Researcher: How does a small binder grip a site where exposed hydrophobic side chains lie beside acidic loops, and backbone groups need hydrogen-bond partners? The target is a Serratia lipoprotein, possibly one domain of it.

Target: MNMRFFLAITFAVFIVSGCKDKNEQAYQLVNEYVSAHDNGSTKLKNLSFHPDLSNSDEEISGYVCGDSISPAKDGGEMILPFYAHVSINSEVKQVTDAKIIFDDNENKQALSSKCK

Starting minibinder: QNFFFGNYTPKELESIEKMLKRKAKKLEQMPESEEVEELKKEVKALEKMAKDLKDNPNASDKAKEKLVYRIIKFMRELRALQ

In silico complex, binder last:
């Protein structure tokens, strides 16, 4: 009993090592770029990953969406939606097509389109 | 590495300009203070910057990103007075 289950657990740990968690890699890349840009004062929450239609198993390509959260002078938080396109493959880690979504109709429509 | 926050179309920049005009109107209705007067000056500068970027087909993503970070700072400061 113990010997057979012990081997299966060990084999599963070997297989599950992080290479298949596309979402966490995308979130990590966006977090790194935001932190480097504004010295770590902006935090990201409620992240979701929306793959491009032609995404492959070897690559990560798509939109990361979520909330950007900054402190305000009144002790509260300034929360603004955002999205950013990520591309991760063996050659490149890149963030492009990024924007903060203000309280305006055109940017809200863009958010709905990218984060669907 | 690209900068994040500069990917706005001219139509989106026009929408941002209109949003800034709404904030300017709100500031005119607030009790007078040194902080309110500074924000009135800043929102006026931000409106002009958004309009200039909307009207410039060669506007860079860096220029649009600069606008974004100034708007975020402005919005944080305005919220603190409300």
């Amino acid at each position: 009993m113990n010997m057979r289950f012990f081997l299966a657990i060990t084999f599963a740990v070997f297989i599950v090592s992080g290479c298949k968690d596309k979402n966490e890699q995308a979130y990590q890349l966006v977090n790194e770029y935001v932190s480097a840009h504004d010295n770590g004062s902006t935090k990201l929450k409620n992240l979701s990953f929306h793959p491009d239609l032609s995404n492959s198993d070897e690559e990560i390509s798509g939109y990361v969406c979520g909330d950007s959260i900054s402190p305000a002078k009144d002790g509260g938080e300034m929360i603004l939606p955002f999205y950013a396109h990520v591309s991760i493959n063996s050659e490149v880690k890149q963030v492009t097509d990024a924007k903060i979504i203000f309280d305006d109709n055109e940017n809200k429509q863009a958010l709905s389109s990218k984060c669907k | 590495q690209n900068f994040f926050f500069g990917n706005y179309t001219p139509k989106e920049l026009e929408s941002i300009e209109k949003m800034l005009k709404r904030k300017a109107k709100k500031l005119e209705q607030m009790p007078e203070s040194e902080e309110v007067e500074e924000l009135k000056k800043e929102v006026k500068a931000l409106e002009k910057m958004a309009k200039d970027l909307k009207d410039n087909p060669n506007a860079s993503d860096k220029a649009k990103e600069k606008l974004v970070y100034r708007i975020i700072k402005f919005m944080r400061e305005l919220r603190a007075l409300q």

Modeller: It has to match both kinds of surface, using an N-terminal loop and its first and third helices. All structures and outcomes here are computed, not measured by experiment.

Researcher: Binder Phe5, in that loop, packs against target Ala98, Lys99 and Ile100, while Lys11, in the first helix, forms a salt bridge with target Glu106. Would F5L with K11R make the binder better?

Modeller: Probably not; it looks unchanged. Leucine keeps the same neighbours, and arginine touches Glu106 without the salt bridge. Neither is kept.

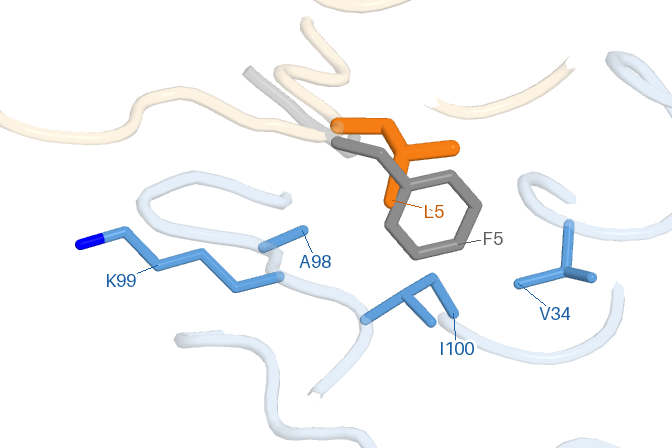
F5L near target Ala98, Lys99 and Ile100, with the old side chain gray, the new one orange and target residues blue. The close-ups each come from a single predicted structure, whose polar contacts are dashed; the text counts only contacts that most of the models share.

Researcher: Binder Phe4 rests on target Val30, Tyr33, Val34, Val95 and Ala98, and Glu12 pairs with target Lys99. Does F4W with E12G weaken the hold?

Modeller: Yes, the predicted hold is reduced. The pose shifts, with tryptophan taking over Phe5's contacts and glycine hardly reaching Lys99. Either the added bulk or the lost salt bridge could be responsible.

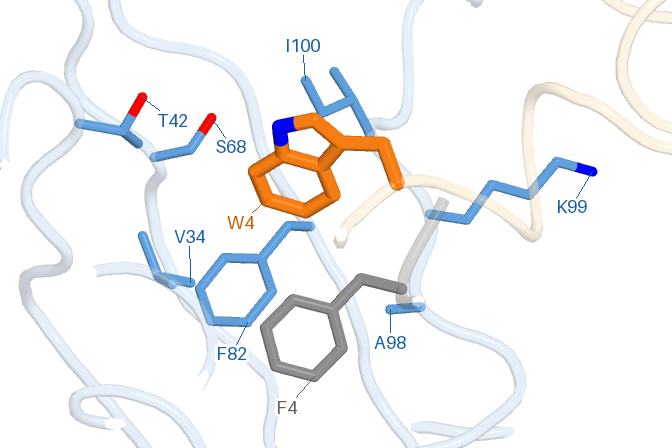
F4W among target Val34, Phe82 and Ile100.

Researcher: Binder Asn2 grazes target Tyr33, and Glu12 also packs against target Glu106 and Asn107. Would N2P with E12Q be expected to raise or lower binding?

Modeller: Raise it, most likely, and this becomes the best design so far. Proline only brushes target His37. Gln12 gives up the salt bridge, but its backbone hydrogen-bonds to Asn107. Removing a negative charge beside Glu106 may help, as may stiffening the loop.

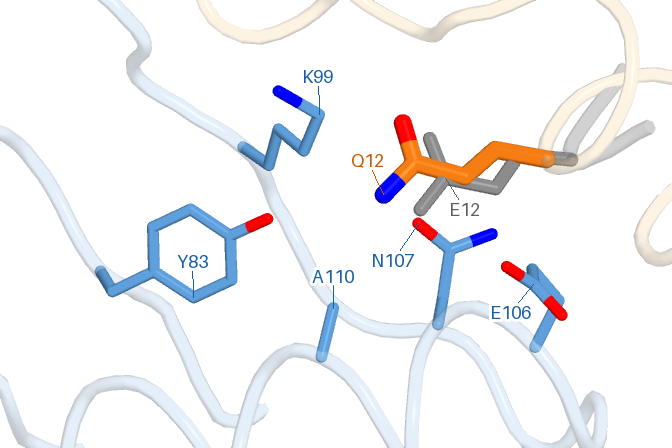
E12Q beside target Lys99, Glu106 and Asn107.

Researcher: Binder Tyr8 packs on target Lys99 and Asn107 and hydrogen-bonds to the Ile100 backbone. Ser15 bonds to target Asp104 and the Asn105 and Glu106 backbone. Tell me whether Y8F with S15G gains or loses affinity.

Modeller: It is predicted to lose a great deal, and no reliable binding arrangement emerges. Both substitutions remove a hydroxyl, and glycine may also loosen the helix, so the blame cannot be divided.

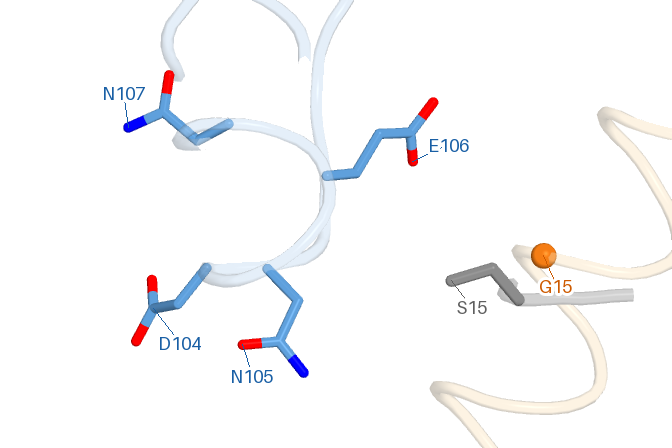
S15G by target Asp104, Asn105 and Glu106.

Researcher: Binder Phe3 lies on target Tyr33 and His37, and Phe5 now also reaches target Val34 and Phe82. Would F3P with F5M improve things?

Modeller: Probably not; it looks worse. Proline stays by Tyr33, but methionine moves toward target Tyr33 and Thr96, leaving binder Phe4 to cover Phe82. The rearranged loop may fit less well.

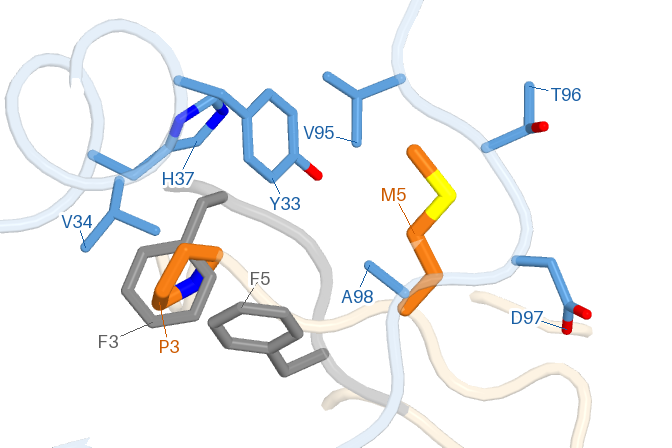
F3P and F5M near target Tyr33, Val34, His37 and Ala98.

Researcher: Binder Gln1 has no lasting target contact. Does Q1S reduce the hold?

Modeller: No, the modelled hold is about the same. Serine finds no steady partner either, so Gln1 stays.

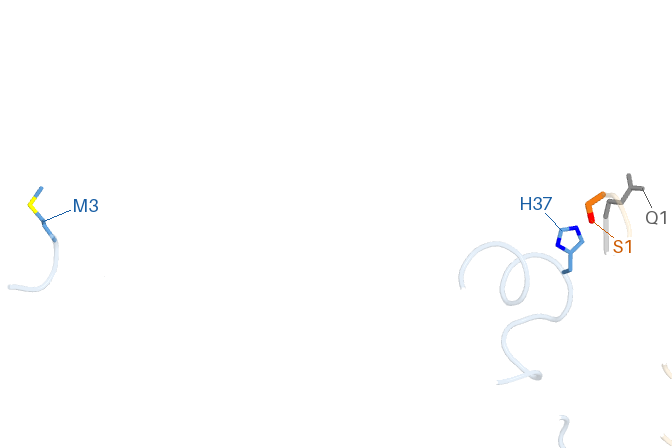
Q1S with target Met3 and His37.

Researcher: Binder Val68, in the third helix, packs against target Ile100. Should V68F raise or lower binding?

Modeller: Lower it sharply, most likely. The ring adds contact with target Phe102, but binder Arg79 loses its bond to the target Glu77 backbone. Extra bulk may push the helix out of place.

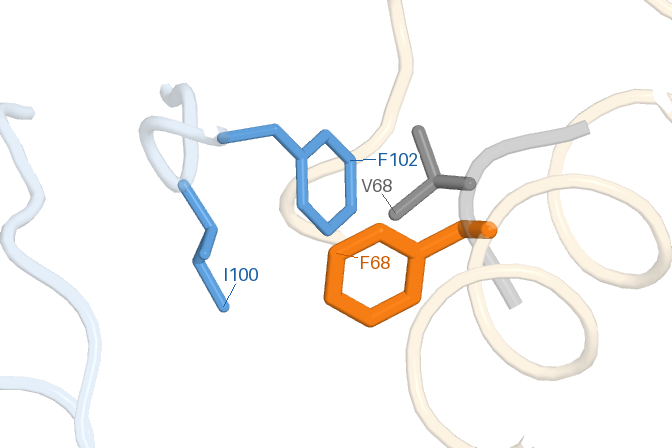
V68F against target Ile100 and Phe102.

Researcher: Binder Ile72 sits on target Leu80 and Phe102. Does the I72V variant gain or lose affinity?

Modeller: It loses predicted affinity. Valine keeps both neighbours, though binder Phe5 loses several of its own. One fewer carbon probably fills this hydrophobic patch less snugly.

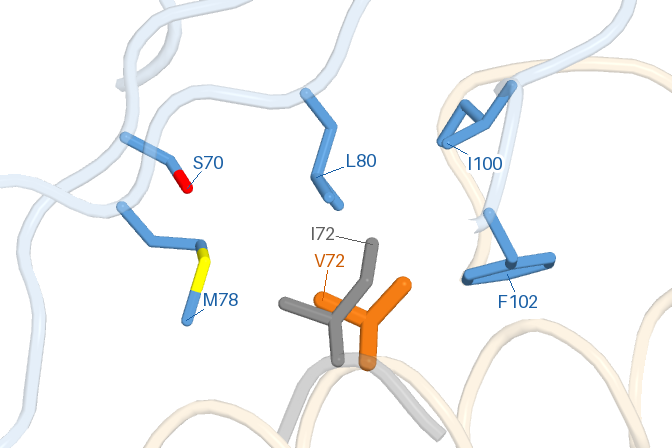
I72V near target Met78, Leu80 and Phe102.

Researcher: Would Q1D, at the binder's unengaged terminus, make it better?

Modeller: Probably not; it looks unchanged. Aspartate also stays free of the target, and the nearby phenylalanines trade contacts. It is not kept.

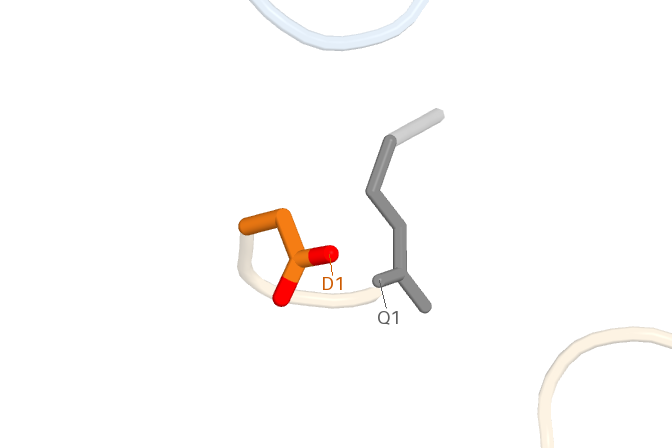
Q1D, with the old binder laid onto the new pose and no target residue close enough to draw.

Researcher: Binder Phe5 spans target Val34, Phe82 and Ala98 through Ile100. Arg76 bonds to the target Pro71 backbone and packs on Ala72 and Met78. Does F5L with R76A weaken the hold?

Modeller: No, the predicted hold becomes firmer, and both substitutions carry forward. Leucine touches Ala98 and Ile100, and alanine touches Met78. Fewer contacts don't explain a gain, though shedding a long, flexible arginine might. Neither substitution is tested alone.

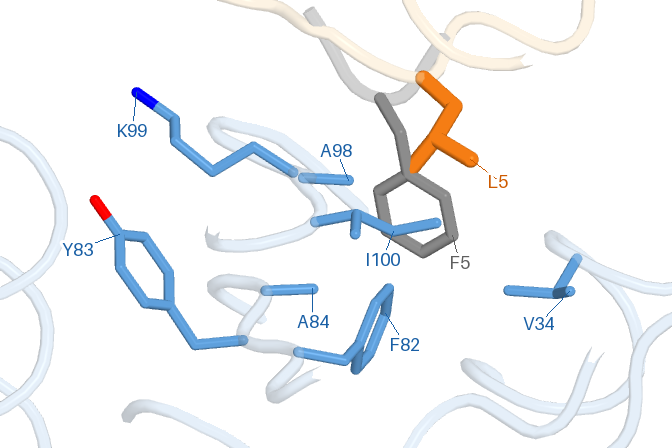
F5L near target Phe82, Ala98 and Ile100.

Researcher: Binder Ile72 now touches target Met78 as well as Leu80 and Phe102. In this background, would I72V raise or lower binding?

Modeller: Lower it, most likely, and by a lot. Valine misses Met78, and the binder's loop loses backbone bonds to target Tyr33 and Ala98. Isoleucine's reach again seems to matter.

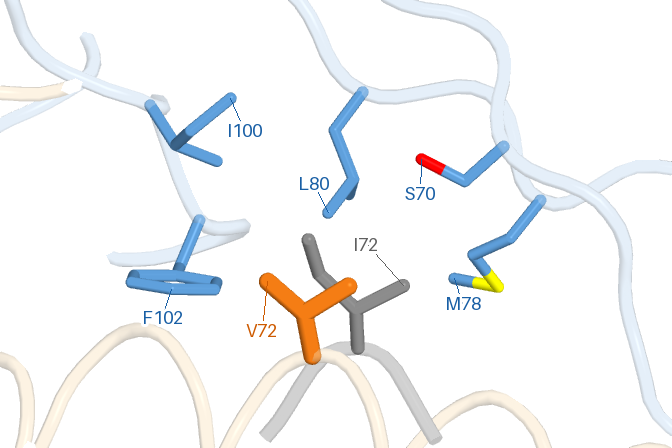
I72V with target Met78, Leu80 and Phe102.

Researcher: Binder Tyr8 still lies on target Lys99 and Asn107, bonded to the Ile100 backbone. Tell me whether Y8E gains or loses affinity.

Modeller: The predicted loss is large. Glutamate makes no stable contact, and binder Asn7 loses its backbone bond to Lys99. A shorter, charged side chain apparently cannot replace the ring and hydroxyl.

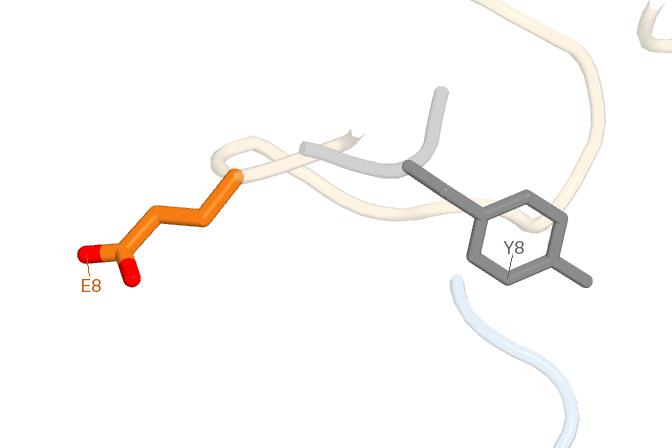
Y8E, with the old binder laid onto the new pose and no target residue close enough to draw.

Researcher: Would Y8L, a hydrophobic replacement for that tyrosine, be an improvement?

Modeller: Probably not; it looks far worse. The binder adopts a different pose, with leucine on target Phe102. Hydrophobicity alone seems insufficient; tyrosine's shape and hydrogen bond probably set the alignment.

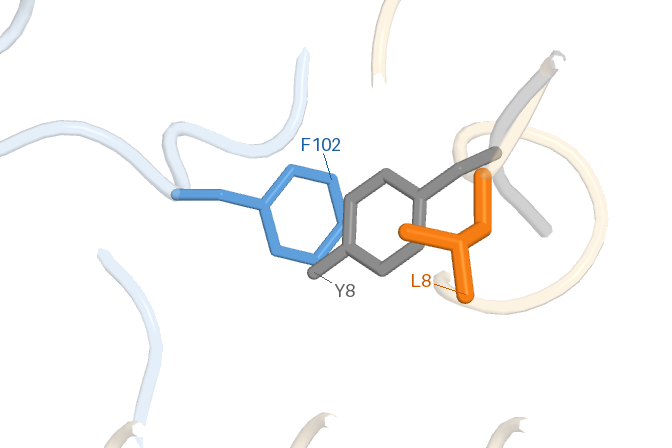
Y8L beside target Phe102, with the old binder laid onto the new pose.

Researcher: Binder Ser15 keeps its bonds to target Asp104, Asn105 and Glu106, while Lys23 skims target Asp103. Does S15A with K23R reduce the hold?

Modeller: Yes, the modelled hold is much reduced. Alanine scarcely touches the target, and arginine has no steady partner. Losing serine's hydrogen bonds is the likelier cause, though it is not isolated.

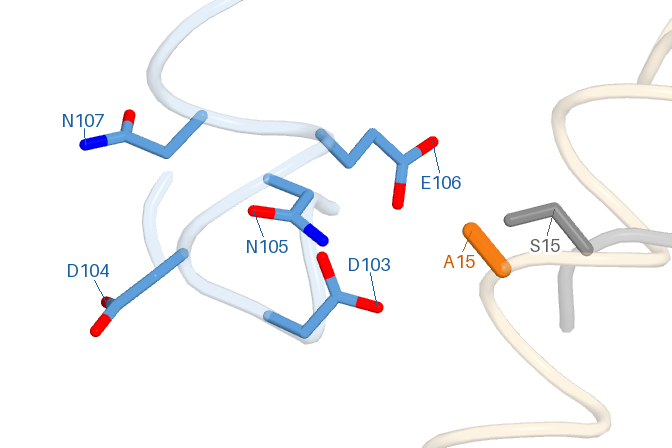
S15A by target Asp103, Asp104 and Glu106.

Researcher: Binder Phe4 now engages only through a backbone bond to target Tyr33, and Met75 packs on target Met78 and Phe102. Would F4D with M75L raise or lower binding?

Modeller: Neither; it would likely leave binding unchanged. Aspartate keeps that bond and adds one to the target Asp97 backbone, while leucine retains only Phe102. The effects could be small or could cancel, and neither substitution is kept.

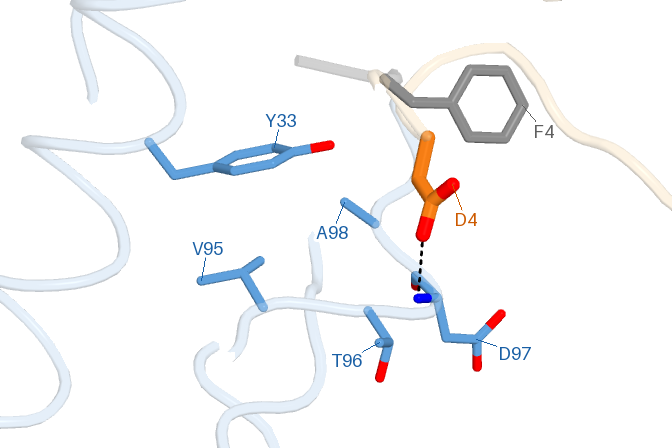
F4D near target Tyr33 and Asp97.

Researcher: Binder Lys73, in the third helix, has no steady contact. Does K73Q gain or lose affinity?

Modeller: It gains predicted affinity and becomes the best design so far. Glutamine hydrogen-bonds to the backbone of the target's own Lys73. A neutral amide probably approaches that lysine more easily than another positive charge does.

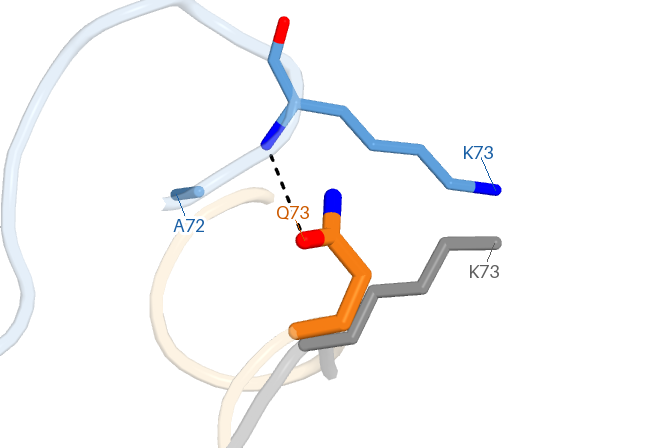
Binder K73Q beside target Ala72 and Lys73.

Researcher: Binder Asn7 touches target Asp97 and makes backbone bonds with Ala98 and Lys99, and Ile16 packs on target Phe102. Would N7K with I16R be better?

Modeller: Probably not; it looks far worse. Lysine keeps only the Lys99 bond. Arginine still touches Phe102, bonds to the target Ile100 backbone and forms a salt bridge with Asp104. Disturbed backbone pairing, or charge crowded against Phe102, may outweigh those additions.

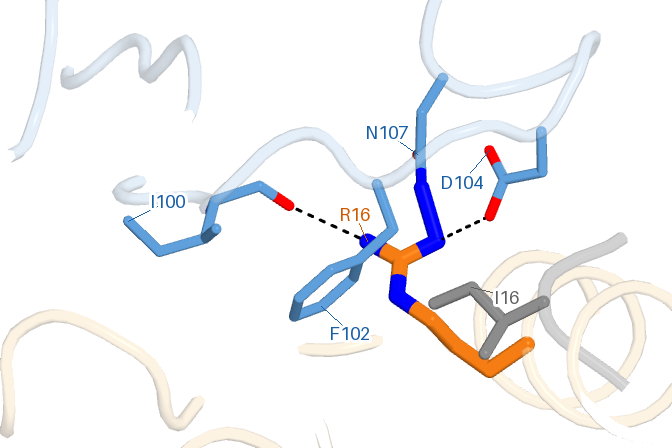
I16R among target Ile100, Phe102 and Asp104.

Researcher: Does I16V alone, at that same Phe102 contact, weaken the hold?

Modeller: No, the predicted hold is essentially unaffected. Valine only grazes Phe102, but binder Tyr8 now reaches it, perhaps compensating. Ile16 stays.

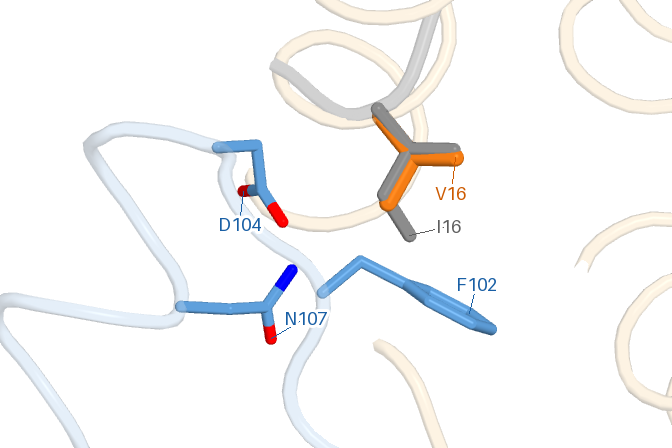
I16V near target Phe102, Asp104 and Asn107.

Researcher: Which design comes out best overall?

Modeller: The one carrying N2P, F5L, E12Q, K73Q and R76A, which is predicted to bind far better than the start, with a confidently modelled interface.

Final minibinder: QPFFLGNYTPKQLESIEKMLKRKAKKLEQMPESEEVEELKKEVKALEKMAKDLKDNPNASDKAKEKLVYRIIQFMAELRALQ

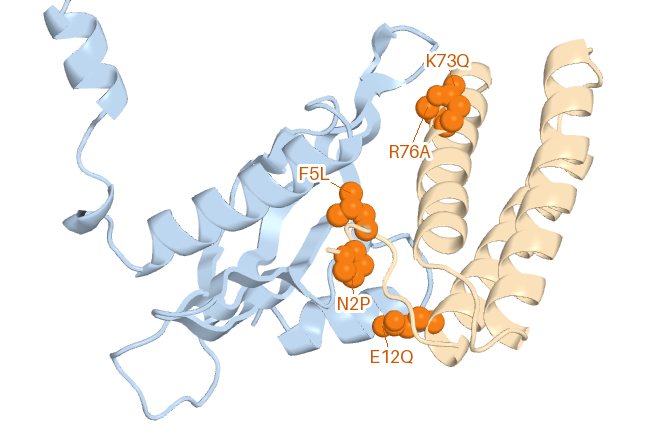
The final complex, with the target pale blue, the binder pale orange and side chains that differ from the start as orange spheres.

Researcher: What does this target want from a binder?

Modeller: The predictions favor a loop whose Gly6 and Asn7 pair with the backbone around target Ala98, followed by Tyr8, which packs and hydrogen-bonds at once. They favor hydrophobic binder residues around target Ile100, Phe102 and Met78, with size mattering: valine at 68 and isoleucine at 72, supported by Ile16, Met19, Ile71 and Met75.

At the polar edges they favor binder Gln73 and, on evidence from paired substitutions, Ser15 and Gln12. Leu5 and Ala76 are favored together, while position 1 seems indifferent. The predictions argue against replacing Tyr8, enlarging Val68 to phenylalanine or trimming Ile72, and against counting on an extra contact or salt bridge to raise predicted affinity.